The target was a DUF4258 domain-containing protein. Its binding site ran across several strands, an adjoining helix and two loops, one presenting acidic side chains and the other a pair of arginines.

Target sequence: MSNYCFSLHALSMAQERDISHEWIRKTIENPDYTELREDGTMHYISAIPERKGKFLRVIINPSVQPQRIITVFFDRRVQK

Starting antibody Fv: VH: QITLKESGPTLVKPTQTLTLTCTVSGFSLEYYAVHWIRQPPGKALEWLGVIFILGKTKYNAAFMSRLTITKDNSKNQVVLTMNNMDPVDTATYYCARLPTYDDPSSYWGQGTLVTVSS VL: DIQMTQSPSSLSASVGDRVTITCKASQDIRFYLAWYQQKPGKAPKLLIYDGTNRATGVPDRFSGSGYGTDFTFTISSLQPEDIATYFCQQDYSYSYTFGQGTKLEIK

Predicted complex (target, then binder):
């Protein structure tokens, strides 16, 4: 976790979307899924029990140090 | 309020290079991709390409040999460059923010008509 | 690139009619399909995203269905203000293409 920082946008999105920083940390540290996307972003995805198993997606810019959390949201496109 | 606005020349001669600028407001290019789409008069929408948040691009294969999209995050500008213009390239050119993983909203500029003629 | 084929290319119908437009993808795009409405002189407006979901503020008479390669857009009861051209658009795997459009007119 110390190798990551929040962007101002990610902090704003976490607040607006009622996403706990604990959920973000758990998703980064122990994801259900990870993806390296064609646009160069790294994605960490986990189901969040407190939100009826909805999937949290954490999008990261891995090309800067510390790695930057770009945004966080519950992913409408992940089907379980 | 989220807006996109296209600006640039409205008349271009055949063989010349078109340069259009999309100026965005109400969101940051660090967090949202921007697309270019065109529409010849009375015809279908044609997707031209996209510039992603980290600066990578993807282009429609039909146009990729003469198409470049760049951006300047600090100026809120996305620039389309299209080489070797032909009269068939006459169209209304749009920049747009299309639905993403976290935001199913769609925002389009008003479009700018570019005419290619002698 | 993924090709999107719409049918019909044009359609004329009466107020109150059920209207159906189809869109076929050249490969499996799962549910990554949107439907747009475009009125003359205006930019397109998103109606349906992810194949079936209505965008905010879109009336219930507009619906979408389908998965994979075959998609359907339906207006359950056509209204006078629905005169427009309708486009499907796929966004599968960082690819973005539009169908050729369906021009809808009222008799």
């Amino acid at each position: 976790m110390s190798n990551y920082c929040f962007s101002l946008h990610a902090l704003s999105m976490a607040q607006e979307r009622d996403i706990s920083h604990e959920w973000i940390r758990k998703t980064i540290e122990n994801p259900d899924y990870t993806e390296l996307r064609e646009d160069g972003t790294m994605h960490y995805i986990s189901a969040i029990p407190e939100r009826k198993g909805k999937f949290l997606r954490v999008i990261i810019n891995p090309s800067v140090q510390p790695q930057r959390i770009i945004t966080v949201f519950f992913d409408r496109r992940v089907q379980k | 309020q989220i807006t996109l606005k296209e600006s640039g020349p409205t008349l271009v001669k055949p063989t010349q290079t078109l340069t259009l600028t999309c100026t965005v407001s109400g969101f940051s290019l660090e967090y949202y991709a921007v697309h270019w789409i065109r529409q010849p008069p009375g015809k279908a929408l044609e997707w031209l390409g996209v510039i992603f948040i980290l600066g990578k691009t993807k282009y429609n294969a039909a146009f990729m040999s003469r198409l470049t999209i760049t951006k300047d995050n600090s100026k809120n500008q996305v620039v389309l460059t299209m080489n070797n213009m032909d009269p068939v390239d006459t169209a209304t050119y749009y920049c747009a923010r299309l639905p993403t993983y976290d935001d199913p909203s769609s925002y389009w500029g008003q479009g700018t008509l570019v005419t290619v003629s002698s | 690139d993924i090709q999107m084929t719409q049918s019909p290319s044009s359609l004329s119908a009466s107020v109150g009619d059920r209207v159906t437009i189809t869109c076929k993808a050249s490969q499996d795009i799962r549910f990554y399909l949107a439907w747009y409405q475009q009125k003359p002189g205006k930019a397109p407006k998103l109606l349906i995203y992810d194949g079936t979901n209505r965008a905010t503020g879109v009336p219930d008479r507009f619906s979408g269905s389908g998965y994979g390669t075959d998609f359907t857009f339906t207006i359950s009861s056509l209204q006078p203000e629905d005169i427009a051209t309708y486009f499907c658009q796929q966004d599968y795997s960082y690819s973005y293409t539009f169908g050729q459009g369906t021009k809808l007119e009222i008799k």

Binder residues carry the prefix H: (heavy chain) or L: (light chain) and are numbered sequentially along each chain; unprefixed residues belong to the target. All structures and binding effects were predicted by computation, and none was measured. Each variant was made from the parent sequence, the best design up to that point, and its substitutions were carried forward only where stated.

Variant 1 was H:E30F/H:D102G. H:E30, in CDR-H1, only grazed I70, whereas H:D102, in CDR-H3, formed a salt bridge with R17 and lay against F73. In the predictions, this variant looked like a much worse binder than the parent sequence. H:F30 remained peripheral, and H:G102 had only faint contact with R17, F73 and R76. Loss of the salt bridge was the likeliest cause, although the substitutions were not separated.

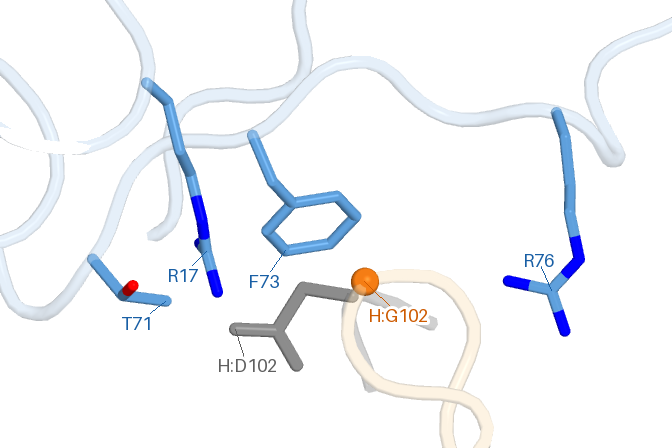
H:D102G is shown with the old residue in gray, the new one in orange and target residues R17, T71, F73 and R76 in blue. Dashes in these pictures mark polar contacts in a single prediction; the text counts only contacts that most of the models share.

Variant 2, H:D102Y, placed an aromatic ring where the aspartate met R17 and F73. The model output indicated severely impaired binding. No reliable pose was obtained, but a bulky, neutral side chain would be expected to forfeit the charge pairing with R17.

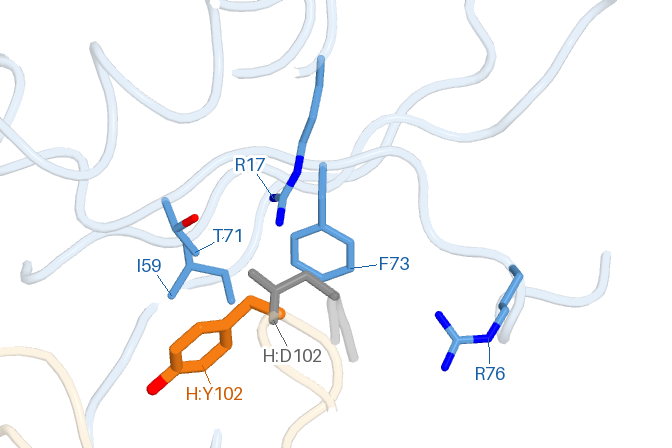
H:D102Y is shown with R17, I59, T71, F73 and R76.

Variant 3 combined L:F31M/L:S93D. L:F31 rested against R77, and L:S93 lay just within reach of E38. The pair seemed to leave predicted affinity about where it was. L:M31 and L:D93 kept those contacts, and L:R30 gained a hydrogen bond to the R77 backbone. An aromatic ring thus appeared dispensable at L:31.

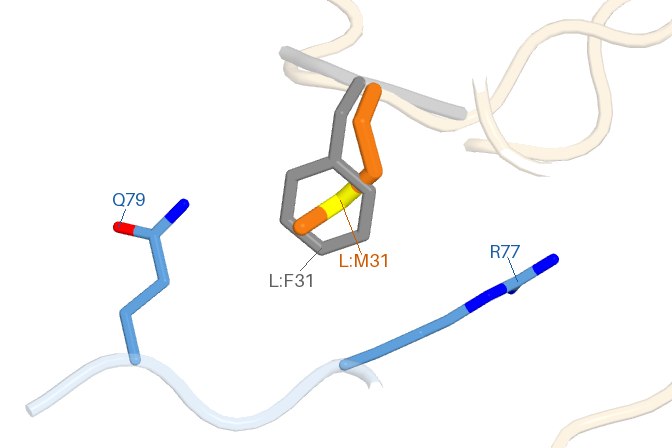
L:F31M is shown with R77 and Q79.

Variant 4, H:D102E, lengthened the acidic side chain facing R17 and F73 by one methylene group. When introduced into this binder, it improved predicted binding, and the variant became the parent sequence. H:E102 preserved the salt bridge and packing while also reaching T71, to which it hydrogen-bonded. The extra length probably let one carboxylate serve both polar partners.

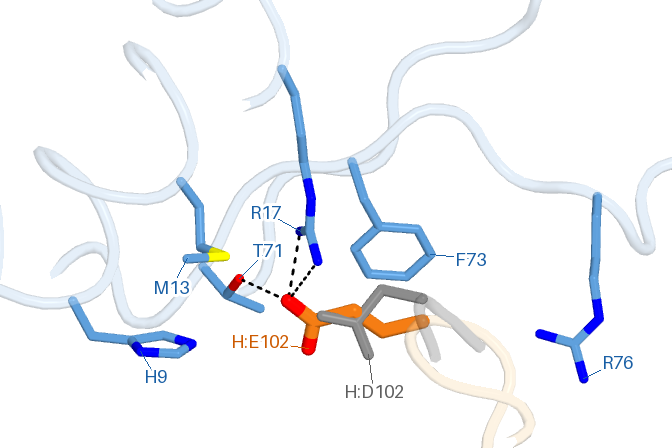
H:D102E is shown with H9, M13, R17, T71, F73 and R76.

Variant 5, L:Y32D/L:D91E, altered two partners of R77: L:Y32 packed against it, and L:D91 formed a salt bridge with it. Relative to the parent sequence, the modelled association was essentially unaltered. L:D32 now made the salt bridge, L:E91 scarcely reached R77, and H:Y101 lost its contacts with R37. One ion pair may simply have replaced another.

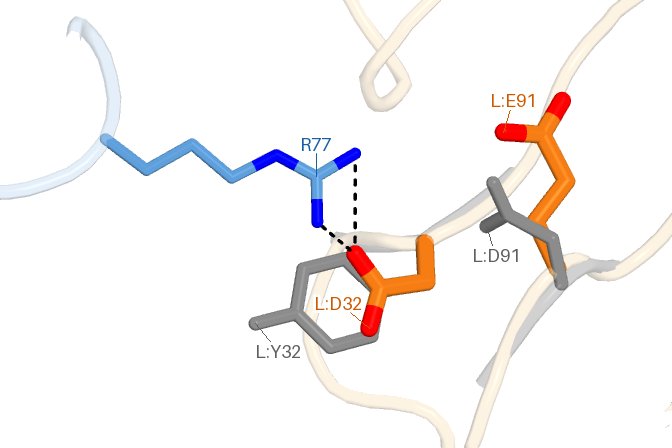
L:Y32D/L:D91E is shown with R77.

Variant 6 was H:F52W/H:Y101P. H:F52, in CDR-H2, contacted D39. H:Y101, in CDR-H3, lay against R37, R57 and F73, with a hydrogen bond to R37 and a backbone hydrogen bond to R76. By computation, the variant looked like a better binder, and both substitutions were carried forward. H:W52 covered E38 as well as D39. H:P101 gave up R37 and R57 but sat against F73 and R77 and kept the bond to R76. Elsewhere, L:R30 gained a hydrogen bond to the R77 backbone and H:T100 lost its own to R76. Broader aromatic packing, a stiffer loop or both could have been responsible.

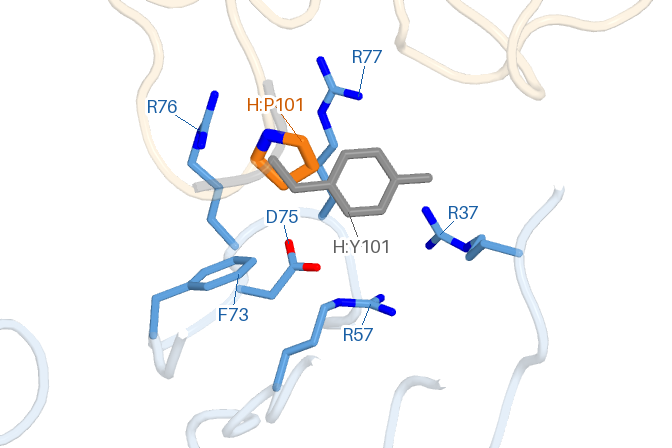
H:Y101P is shown with R37, R57, F73, D75, R76 and R77.

Variant 7 carried H:I53W/H:P101D. H:I53 touched T41 and I70, while H:P101 touched F73 and R77. The model output showed impaired binding, despite added contacts. H:W53 hydrogen-bonded to D39 and extended to I59 and T71, and H:D101 formed salt bridges with R37 and R77. However, the new carboxylate lay near D75, H:Y31 lost S7 and H:L54 lost G40. Charge repulsion or displacement of neighbors may have outweighed the gains.

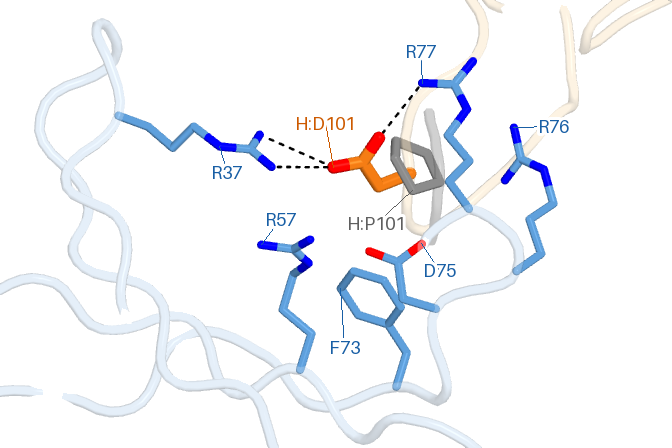
H:P101D is shown with R37, R57, F73, D75, R76 and R77.

Variant 8, H:I53N/H:L54S, made two CDR-H2 residues polar. H:I53 had covered T41 and I70, and H:L54 had covered G40, T41 and N61. The pair appeared to leave predicted affinity far lower. The binder could not be placed with confidence, so the new contacts were unknown. Nonpolar packing at one or both positions was presumably important.

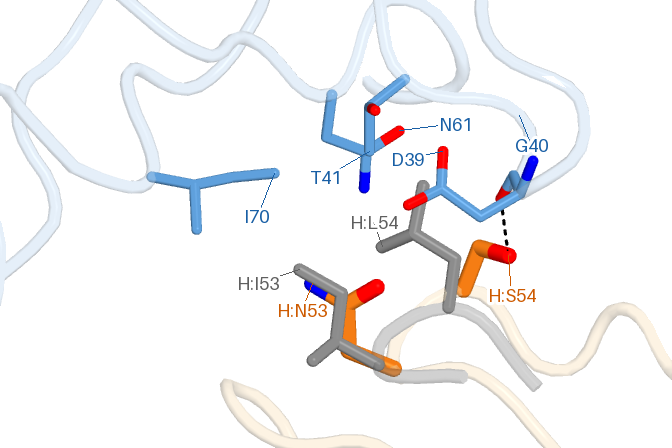
H:I53N/H:L54S is shown with D39, G40, T41, N61 and I70.

Variant 9, H:P99V, changed a CDR-H3 residue with no persistent target contact. In this binder, it had no clear effect on predicted binding. H:V99 brushed R76 and R77, H:T100 regained its backbone bond to R76, and L:R30 lost its bond to R77. These small shifts may have offset one another.

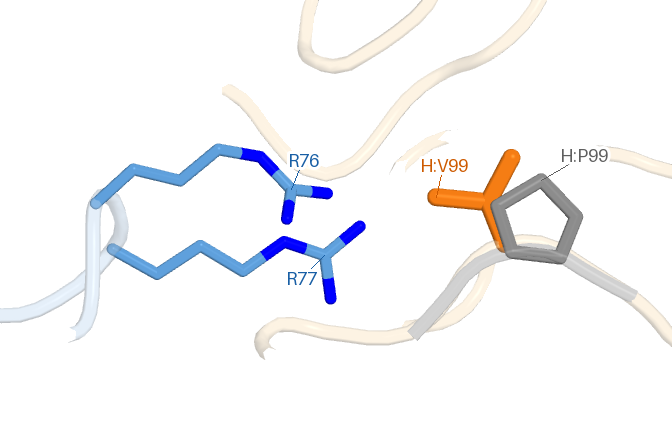
H:P99V is shown with R76 and R77.

Variant 10 was H:K56S/L:D50L. H:K56 lay along D39 and G40, and L:D50, in CDR-L2, formed salt bridges with both R76 and R77. Compared with the parent sequence, the pair greatly weakened the modelled association. H:S56 hydrogen-bonded to the D39 backbone, but L:L50 offered only packing against R77, and H:W52 and H:L54 lost E38 and G40, respectively. Removing the charge shared by the two arginines was a plausible cause, though looser CDR-H2 packing could have contributed.

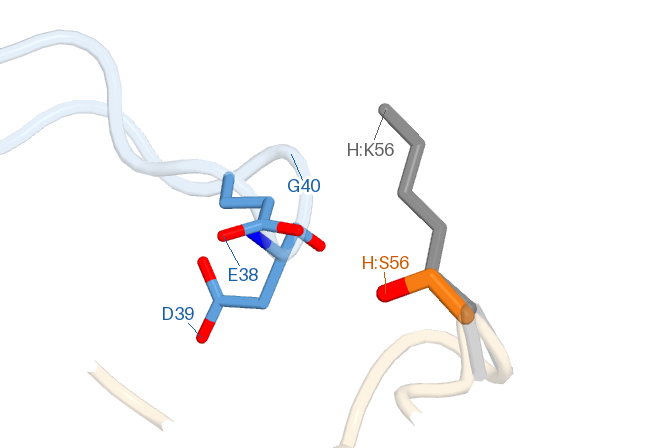
H:K56S is shown with E38, D39 and G40.

Variant 11, H:W52F/H:E102D, restored two starting residues. H:W52 had spanned E38 and D39, and H:E102 had engaged R17, T71 and F73. In the predictions, it looked like a worse binder than the parent sequence. H:F52 no longer reached E38. H:D102 kept F73 but lost T71, and held R17 by a backbone hydrogen bond instead of a salt bridge. This agreed with the preference for glutamate in variant 4, while leaving the tryptophan's share unresolved.

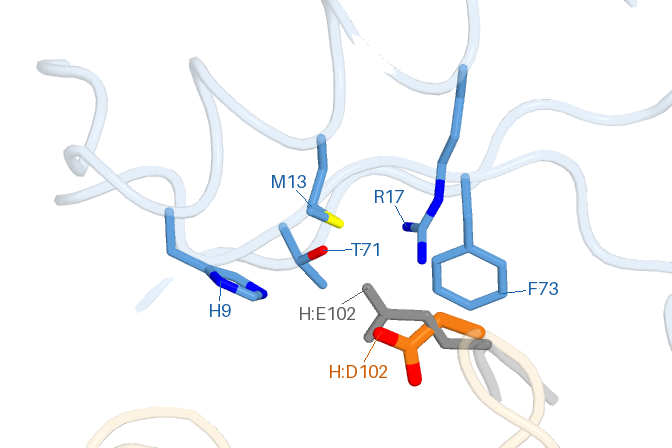
H:E102D is shown with H9, M13, R17, T71 and F73.

Variant 12 carried H:E30Y/H:E102Y. In this parent sequence, H:E30 formed a salt bridge with R68, and H:E102 formed one with R17 while contacting T71 and F73. The model output pointed to severely impaired binding, with no dependable pose. As tyrosine at H:102 had fared similarly on its own in variant 2, that substitution may have been sufficient.

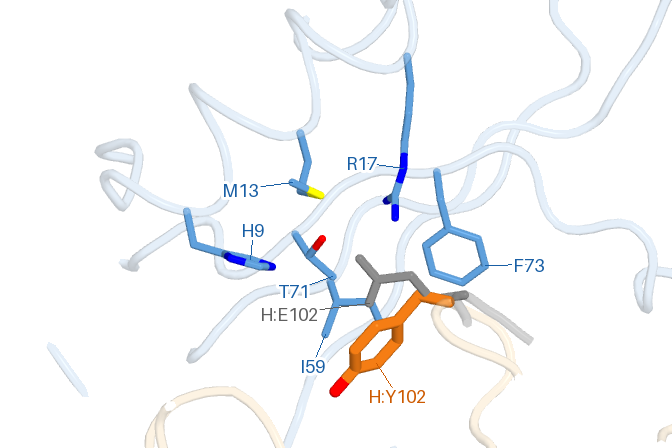
H:E102Y is shown with H9, M13, R17, I59, T71 and F73.

Variant 13, L:D91F, replaced the CDR-L3 aspartate paired with R77. It seemed to leave predicted affinity lower. L:F91 made no lasting target contact, L:Y49 lost R76 and L:Y94 lost E38. Unlike in variant 5, no new acid took over the salt bridge, which may explain the difference.

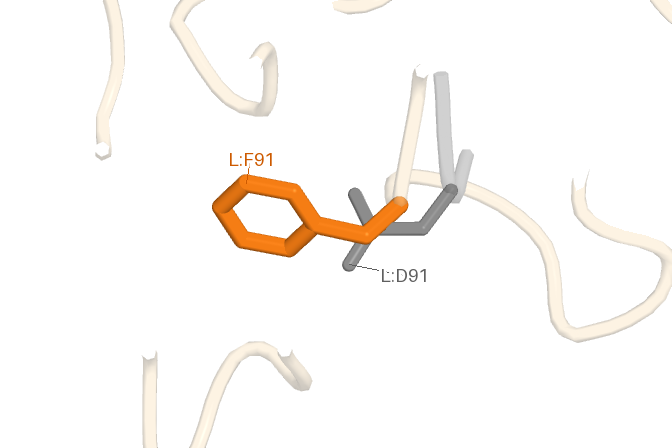
L:D91F is shown with the old binder superimposed on the new pose and no target residue near enough to draw.

Variant 14, H:A33E/L:S95P, changed residues in CDR-H1 and CDR-L3, neither of which consistently touched the target. Once introduced, the pair improved predicted binding and entered the parent sequence. The new residues made no stable contact either. H:T100 regained its backbone bond to R76, while L:R30 lost its bond to R77 and L:Y94 disengaged from R37. The contacts did not explain the gain; effects on loop shape or longer-range electrostatics were possible.

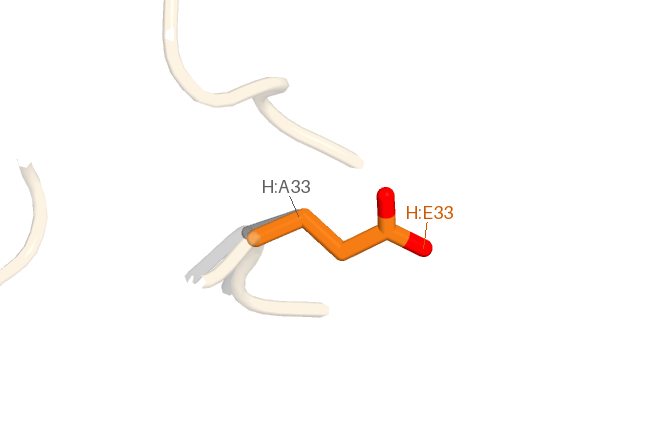
H:A33E is shown with no target residue near enough to draw.

Variant 15, H:L54R, put a long, charged side chain where leucine met G40, T41 and N61. Relative to the parent sequence, it weakened the computed association. H:R54 still lay against T41 and N61 and added hydrogen bonds to S63 and the G40 backbone. These perhaps failed to repay the cost of stripping water from the guanidinium group.

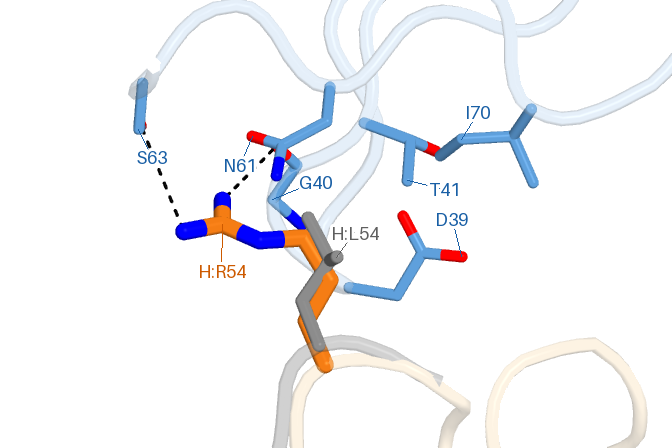
H:L54R is shown with D39, G40, T41, N61, S63 and I70.

Variant 16, L:Y49E, altered a framework tyrosine that leaned on R76. By prediction, it looked like neither a better nor a worse binder than the parent sequence. L:E49 formed a salt bridge with R76, and H:P104 and L:D50 gained packing against R76 and R77, respectively. Aromatic contact and charge pairing appeared roughly interchangeable here.

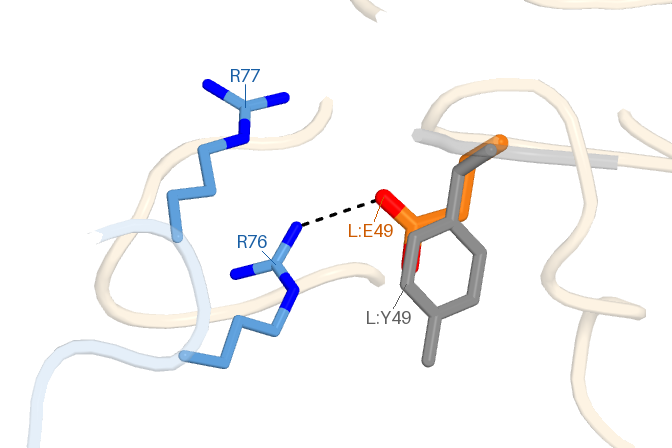
L:Y49E is shown with R76 and R77.

Variant 17 was H:S105E/L:F31M. H:S105, in CDR-H3, had no regular target partner, and L:F31 adjoined R77. The model output suggested essentially unaltered binding. H:E105 found no partner, L:M31 maintained the packing, and L:R30 bonded to the R77 backbone. As in variant 3, methionine seemed an adequate replacement.

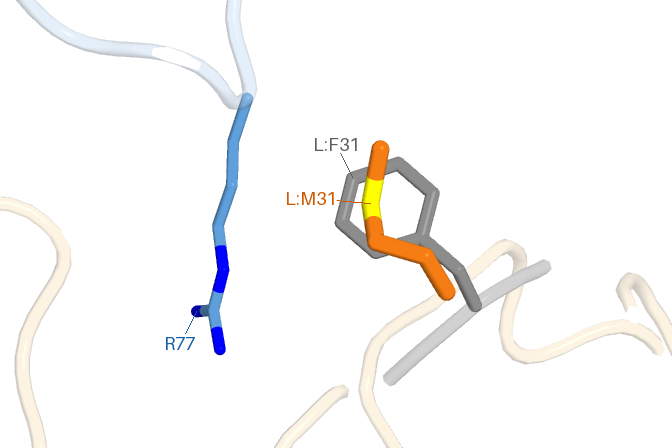
L:F31M is shown with R77.

Variant 18, H:W52N/L:D91Y, replaced the tryptophan over E38 and D39 and the aspartate paired with R77. The pair appeared to leave predicted affinity much lower. No trustworthy pose emerged. Loss of the L:91 charge probably contributed, as in variant 13, and removal of the aromatic surface at H:52 may have compounded it.

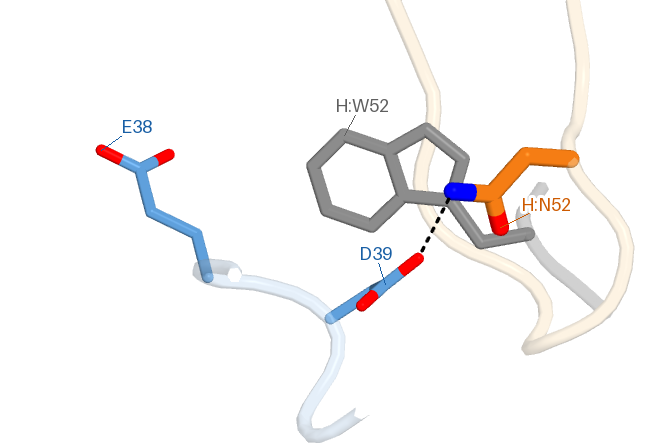
H:W52N is shown with E38 and D39.

The best design overall was variant 14, which carried H:A33E/H:F52W/H:Y101P/H:D102E/L:S95P. It was predicted to bind far better than the starting Fv, and its interface was modelled with confidence.

Final sequence: VH: QITLKESGPTLVKPTQTLTLTCTVSGFSLEYYEVHWIRQPPGKALEWLGVIWILGKTKYNAAFMSRLTITKDNSKNQVVLTMNNMDPVDTATYYCARLPTPEDPSSYWGQGTLVTVSS VL: DIQMTQSPSSLSASVGDRVTITCKASQDIRFYLAWYQQKPGKAPKLLIYDGTNRATGVPDRFSGSGYGTDFTFTISSLQPEDIATYFCQQDYSYPYTFGQGTKLEIK

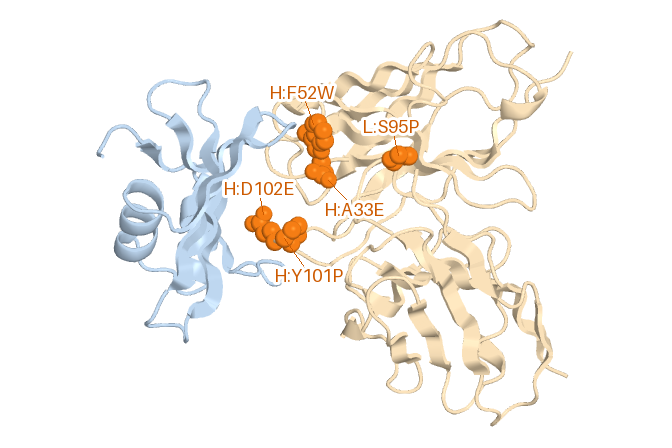
The final complex is shown with the target in pale blue, the binder in pale orange and side chains that differ from the start as orange spheres.

Overall, the predictions favored acidic side chains opposite the target's arginines. At H:102, glutamate, long enough to join R17 and T71 while lying against F73, was preferred to aspartate. R76 and R77 were best met by the carboxylates of L:D50 and L:D91, supported by packing from L:F31, L:Y32 and L:Y49 and backbone hydrogen bonds from H:T100 and H:P101. This periphery was tolerant, accepting methionine at L:31 and glutamate at L:49.

Across E38 to T41, N61 and I70, the predictions favored nonpolar cover, with an aromatic residue at H:52 and aliphatic residues at H:53 and H:54. These were flanked by H:K58, paired with E38, and H:Y31, set against S7, H9 and I70. H:F52W/H:Y101P and H:A33E/L:S95P were supported only as pairs. The predictions disfavored designs with glycine or tyrosine at H:102, uncompensated loss of an acid facing R76 or R77, or polar residues at H:52 to H:54. Additional hydrogen bonds and salt bridges did not ensure a predicted gain, particularly when they placed a charge on the nonpolar patch or an acid beside D75.